# Mutating a minibinder against a DUF1804 family protein

The target is a DUF1804 family protein from Weeksellaceae, possibly just one domain of it.

Target sequence: MAKDKEKQIAFHLFVDKNLTAKQIADHPQVQVRHNTVCNWIKEGNWKKIRNAQISQSSERLERIQAVIDGLSNERLAILKEIKETKELLRDELDADLKKVAEKSLADLNSSAVRIDNGIAMWNKTLLSFHKENRISLSVYIEIQNKIFEALRAYDEAIYMKTLDFQQAHILEVSEQLN

The starting design is a 68-residue minibinder: SLREMLKEMGSDEAEELSDSMDVAEMTGDPQALANGMDVVADLLKQAEDPIDFFIQLPMYVLDFFLNN

Predicted structure:
Amino acid sequence: MAKDKEKQIAFHLFVDKNLTAKQIADHPQVQVRHNTVCNWIKEGNWKKIRNAQISQSSERLERIQAVIDGLSNERLAILKEIKETKELLRDELDADLKKVAEKSLADLNSSAVRIDNGIAMWNKTLLSFHKENRISLSVYIEIQNKIFEALRAYDEAIYMKTLDFQQAHILEVSEQLN
Amino acid sequence: SLREMLKEMGSDEAEELSDSMDVAEMTGDPQALANGMDVVADLLKQAEDPIDFFIQLPMYVLDFFLNN
Repeated sequence: MAKDKEKQIAFHLFVDKNLTAKQIADHPQVQVRHNTVCNWIKEGNWKKIRNAQISQSSERLERIQAVIDGLSNERLAILKEIKETKELLRDELDADLKKVAEKSLADLNSSAVRIDNGIAMWNKTLLSFHKENRISLSVYIEIQNKIFEALRAYDEAIYMKTLDFQQAHILEVSEQLN
Repeated sequence: SLREMLKEMGSDEAEELSDSMDVAEMTGDPQALANGMDVVADLLKQAEDPIDFFIQLPMYVLDFFLNN
């Protein structure tokens, strides 16, 4: 079929890279009319496929968070047992019972370290998964530039009146993003 | 609202911006929203009230960045 290679590239750009039909149409490896890409998206139901992939990624994040929550709950239970065992040791006079409690405390502390390491590892995994989705000032500036350059081309007099708003808007967002 | 204005325009460009807004909200990724801005010049030419469109669009963007 004509343009089968270009259509396969367009599919990847839409589903995997979340590009728009306009961006895909102008992409060097595709170079077709905008409406051609729009028709491909509609006829192939590509929005449904992309949204399913987004939902799958969201479900993976939920599973990672559930593991962290489970480890955190177990860690709190171990903290409680450590506190109770330390109180028993404080009052215990029998040397054999004291030795058993000291062994239990050592085992609890060892378990706590393993859980803390697991939480740290899973949090690192969660952070690396979110790294590509972080809001950044540079993306905000790109958006603002695109919007206001379109306005400038449409009506320069109105554009000039928005300059103070543009600067205030960047400042407000930059304070939120740190 | 911006979504109502885009729905009333009904063009491919209006649908693209609306879809970019959907992706940005589903993923939290502001790049998806930036990707949708390439149609804004076309939408200004299509809008029956270009000034109202231009008021609504930056307000949506500000709200997205402040709440995500």

The site is mostly helical. Binder helix 2 faces a polar patch that includes the target's Lys22, His34, Lys47 and Arg50. Helices 3 and 4 cover a more hydrophobic surface around the target's Ile143, Ile147, Tyr154 and Phe165. All structures and outcomes here come from computation, and nothing was measured.

Round 1. With Ala34Gly and Pro50Arg, predicted affinity falls sharply, and no reliable complex emerges. Binder Ala34 had rested on the target's Ile143, and Pro50 on its Tyr154. Glycine can loosen a helix and arginine replaces a compact ring with a long, charged chain, so either could be responsible.

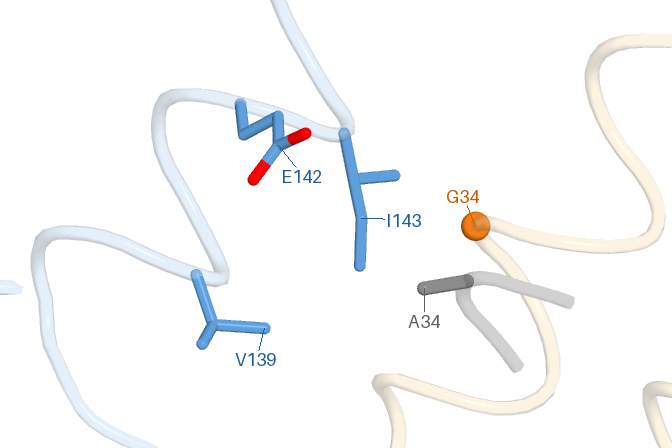
Ala34Gly near target Val139, Glu142 and Ile143, with the old side chain gray, the new one orange and target residues blue. Throughout, dashed lines are the polar contacts of just the one model drawn; the discussion ignores those that don't recur across predictions.

Round 2. Glu16Val and Phe54Leu lower predicted affinity. Glu16 had hydrogen-bonded to the target's His34 and Lys22 backbone, whereas valine only leans on target Thr20. Phe54 had reached the target's Ile147, Phe148, Leu151 and Thr162, and the smaller leucine keeps just Leu151. Both losses plausibly contribute.

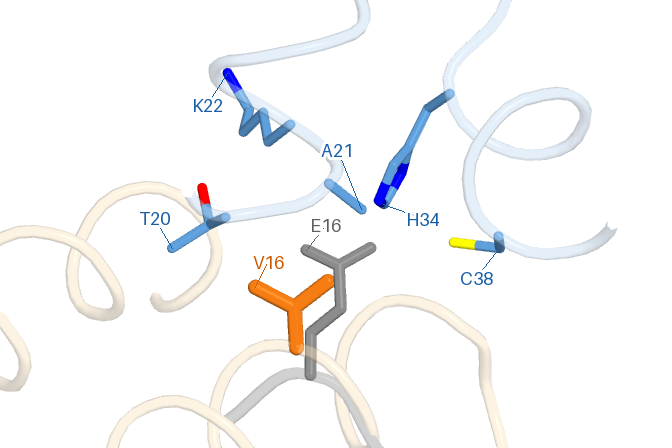
Glu16Val with target Thr20, Ala21, Lys22, His34 and Cys38.

Round 3. Asp12Val plus Asp19Ala brings a steep fall in predicted affinity, leaving the binder's placement uncertain. Asp12 had formed a salt bridge with the target's Lys42, and Asp19 with its Arg50. Neither nonpolar replacement can pair with those positive charges.

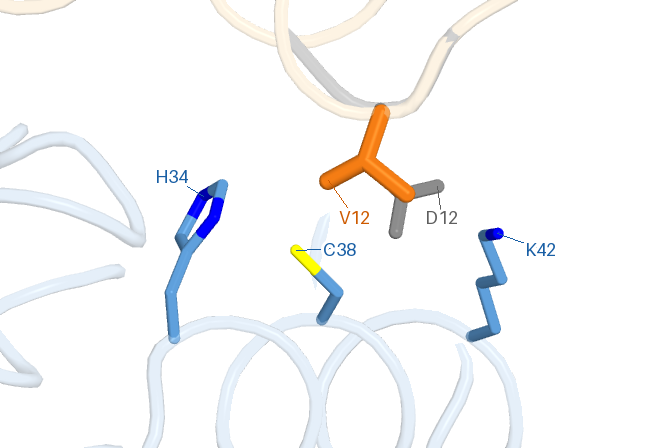
Asp12Val, laid onto the earlier design's pose, beside target His34, Cys38 and Lys42.

Round 4. Glu16Lys and Leu44Tyr send predicted affinity far down, with no dependable structure to inspect. Lysine puts a positive charge where glutamate accepted a hydrogen bond from the target's Lys22 backbone. Tyrosine enlarges a side chain that lay against target Ala150 and Tyr154. The charge reversal is a reasonable suspect, though untested alone.

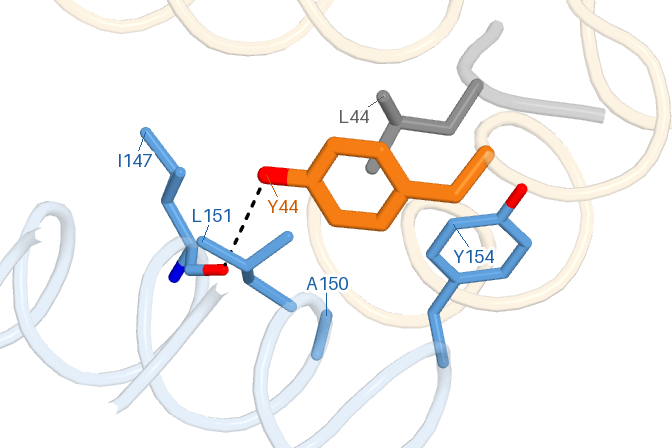
Leu44Tyr with target Ile147, Ala150, Leu151 and Tyr154.

Round 5. After Asp12Glu and Val23Asp, predicted affinity falls heavily and the complex is poorly defined. Glutamate preserves the charge that paired with target Lys42, but extends its reach. Aspartate puts a charge where valine fitted against the target's Asn18 and Arg50, and being near an arginine does not guarantee a salt bridge.

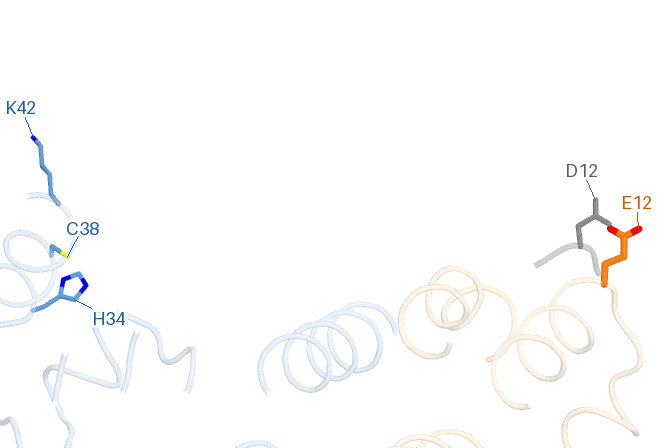
Asp12Glu beside target His34, Cys38 and Lys42.

Round 6. Glu13Asp with Asp19Glu also causes a large fall in predicted affinity and yields no trustworthy pose. Glu13 had touched the target's His34, while Asp19 sat against its Lys47 and Arg50. Both charges are retained, which suggests that side-chain length matters at one or both positions.

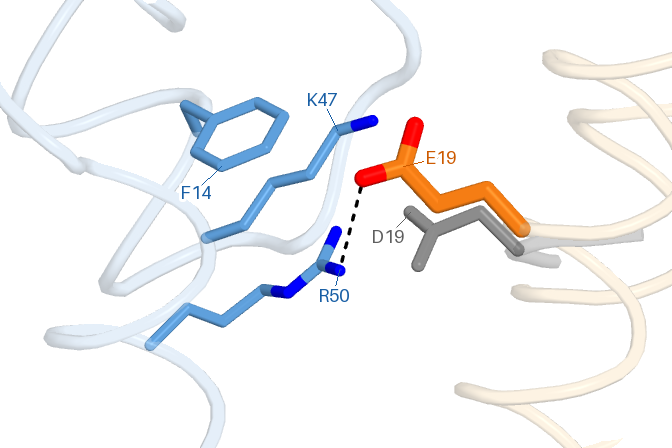
Asp19Glu with target Phe14, Lys47 and Arg50.

Round 7. Pro58Asn and Leu62Phe leave predicted affinity about level. Asparagine trades proline's contact with target Phe165 for a hydrogen bond to Gln144. Phenylalanine keeps leucine's contact with target His169 and exchanges Glu172 for Val173. These trades may simply balance, and the starting design remains the current lead.

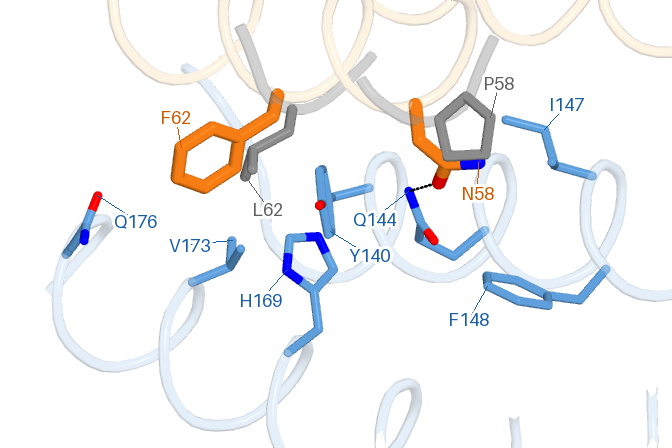
Leu62Phe and Pro58Asn among target residues including Gln144, His169 and Val173.

Round 8. Predicted affinity hardly moves with Val23Tyr and Leu57Ile. Tyrosine keeps the target's Asn18 and Arg50 and also reaches its Ile54, while isoleucine meets target Ile147 as leucine did. Other contacts come and go, and neither mutation is kept.

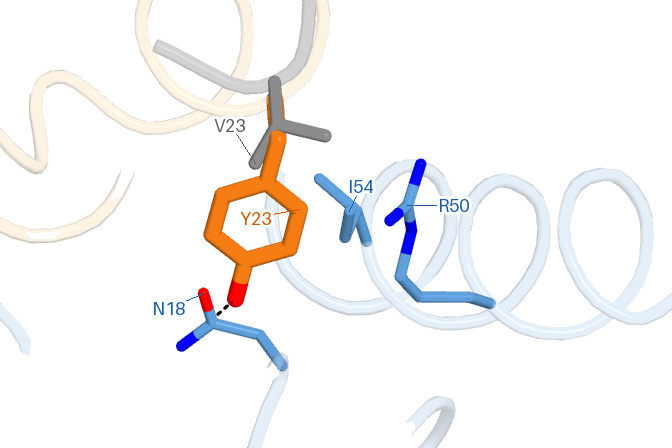
Val23Tyr with target Asn18, Arg50 and Ile54.

Round 9. Asp19Thr and Phe54Tyr make predicted affinity fall a long way, and the binder finds no convincing position. Threonine cannot form aspartate's salt bridge to target Arg50. Tyrosine brings a hydroxyl into the largely nonpolar patch around target Ile147, Phe148 and Leu151, where it may lack a partner.

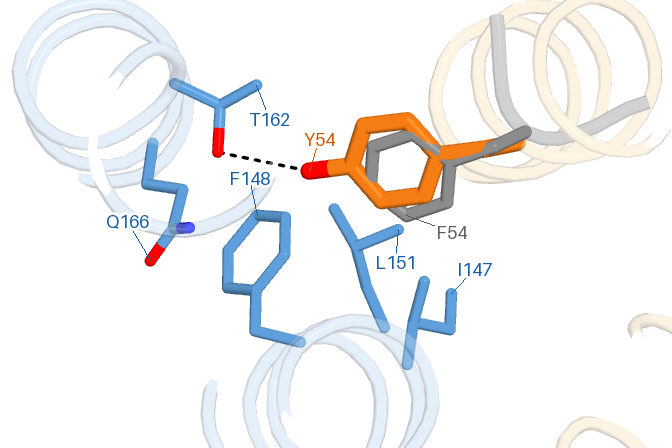
Phe54Tyr with target Ile147, Phe148, Leu151, Thr162 and Gln166.

Round 10. With Ala34Lys and Leu44Tyr, predicted affinity rises. Alanine had touched only target Ile143, but lysine also lies along Val139 and Lys146 and forms a salt bridge with Glu142. Tyr44 retains the target's Ala150 and Tyr154, adds Leu151 and hydrogen-bonds to the Ile147 backbone. Either could supply the gain, and both enter the current lead. Tyrosine's fit here points toward Glu16Lys as the trouble in round 4.

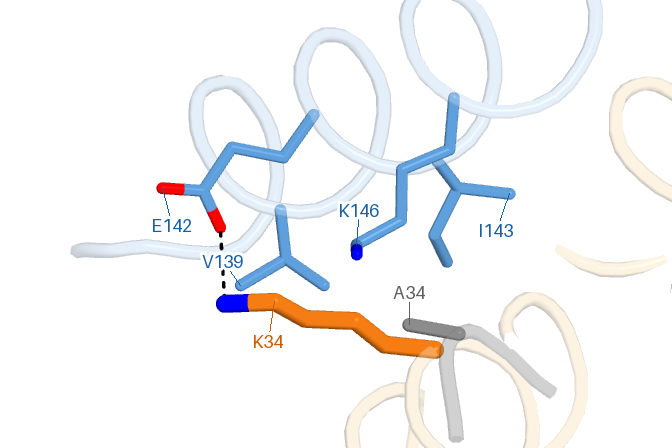
Ala34Lys with target Val139, Glu142, Ile143 and Lys146.

Round 11. Glu16Ser and Asp38Phe produce a sharp fall in predicted affinity, without a credible complex. Serine may be too short for glutamate's hydrogen bonds to the target's His34 and Lys22 backbone. Phenylalanine cannot replace the salt bridge between binder Asp38 and target Lys146.

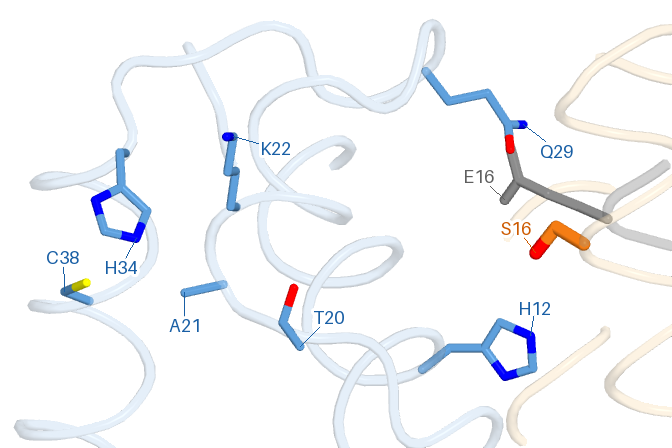
Glu16Ser among target residues including Thr20, Ala21, Lys22 and His34.

Round 12. Leu57Met and Phe65Trp hold predicted affinity roughly steady. Methionine takes over leucine's contact with target Ile147. Tryptophan stays on target Tyr140 but swaps Ser136, Val139 and Ile143 for Ile135 and Leu177. The larger ring seems only to relocate the packing, and the current lead stands.

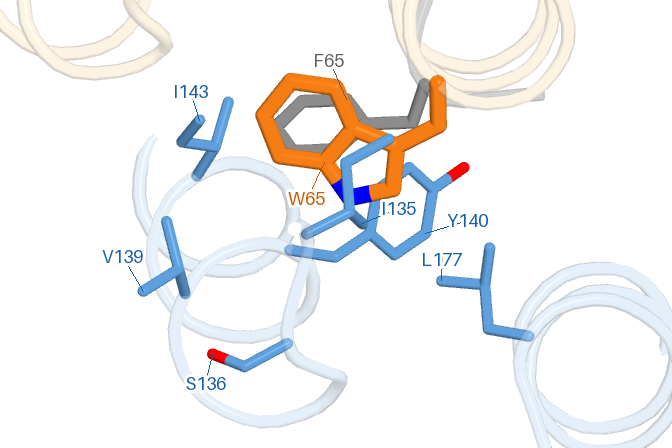
Phe65Trp with target Ile135, Ser136, Val139, Tyr140, Ile143 and Leu177.

Round 13. Predicted affinity falls steeply with Ser20Leu and Leu57Trp. Serine had only grazed target Thr20, and leucine now presses on Asn18, while tryptophan still meets target Ile147. Binder Glu16 loses its contact with target Ala21 and its hydrogen bond to the Lys22 backbone. The added bulk may be displacing helix 2.

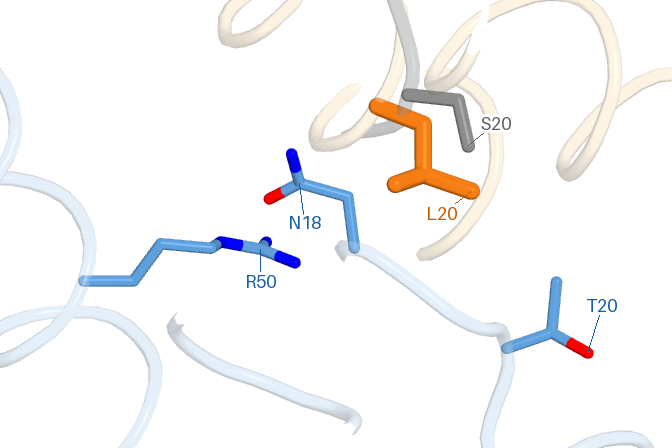
Ser20Leu with target Asn18, Thr20 and Arg50.

Round 14. Glu16Asp and Leu62Val raise predicted affinity. Aspartate preserves the hydrogen bonds to the target's His34 and Lys22 backbone and now nestles against Thr20. Valine keeps target Val173 and adds Tyr140. Binder Asp19 gains a salt bridge to target Lys47, although Asp12 loses its own to Lys42. The shorter side chains may seat the helices better, and both join the current lead.

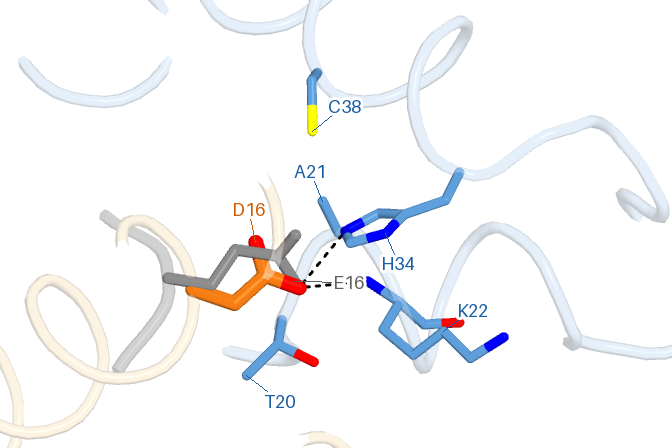
Glu16Asp with target Thr20, Ala21, Lys22, His34 and Cys38.

Round 15. Ala41Leu with Phe65Thr makes little difference to predicted affinity. Alanine had scarcely reached target Ala150, whereas leucine rests on Ala153 and Tyr154. Threonine keeps the target's Tyr140 and Leu177 and adds Ile135, but gives up Ser136, Val139 and Ile143. Gains may offset losses, and the pair is not kept.

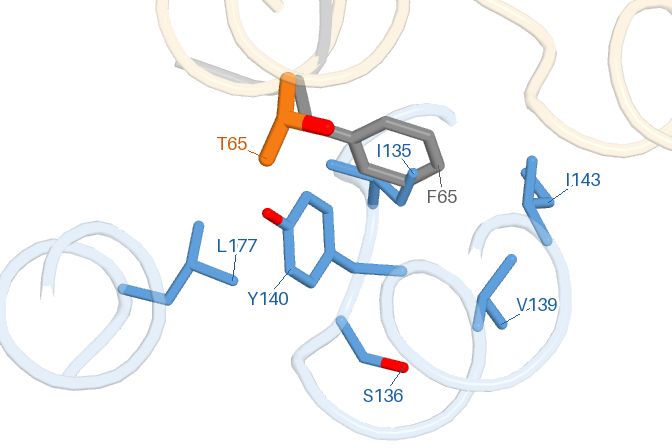
Phe65Thr with target Ile135, Ser136, Val139, Tyr140, Ile143 and Leu177.

Round 16. Under Met26Arg and Ala41Phe, predicted affinity falls. Methionine had lain against the target's Asn51 and Ile54, which arginine only brushes. Phenylalanine gains packing on target Ala150, Ala153 and Tyr154. Losing methionine's nonpolar contact is a plausible cause, but crowding by the new ring cannot be excluded.

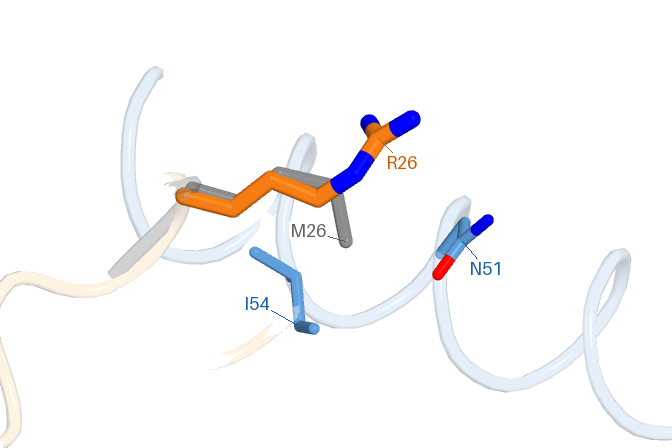
Met26Arg with target Asn51 and Ile54.

The best design comes from round 14 and carries Glu16Asp, Ala34Lys, Leu44Tyr and Leu62Val. Its modelled interface is confident, and its predicted affinity is far above that of the start.

Final sequence: SLREMLKEMGSDEAEDLSDSMDVAEMTGDPQALKNGMDVVADLYKQAEDPIDFFIQLPMYVVDFFLNN

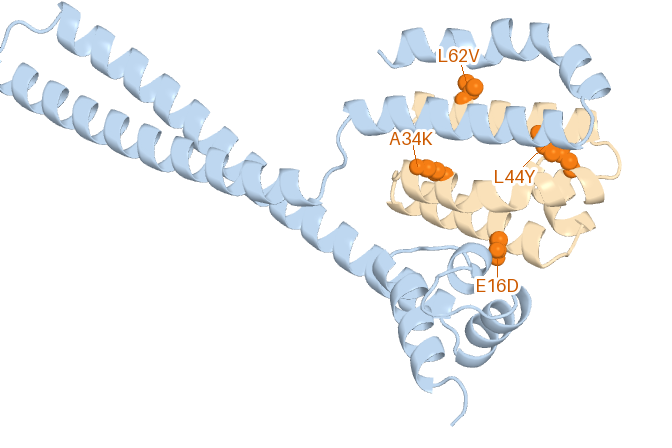
The final complex, with the target pale blue, the binder pale orange and side chains that differ from the start as orange spheres.

Mutations always came in pairs, so what this target wants at any one position is an inference. On helix 2, the predictions favor an acid at position 16, preferably aspartate, for the target's His34 and Lys22 backbone. They also favor Asp19 facing target Lys47 and Arg50, Asp12 left in place, and Met26 against target Ile54.

On helix 3, they favor Lys34 to pair with target Glu142, and Tyr44 to combine packing with a backbone hydrogen bond. On helix 4, they favor Phe54 in the hydrophobic patch around target Ile147 and Phe148, and a compact Val62 by target Tyr140 and Val173. Position 65 appears more forgiving.

The changes to avoid, by these predictions, are removing or reversing the acidic charges on helix 2, lengthening Asp12 or Asp19, replacing Phe54, and adding bulk at positions 20 and 57 together.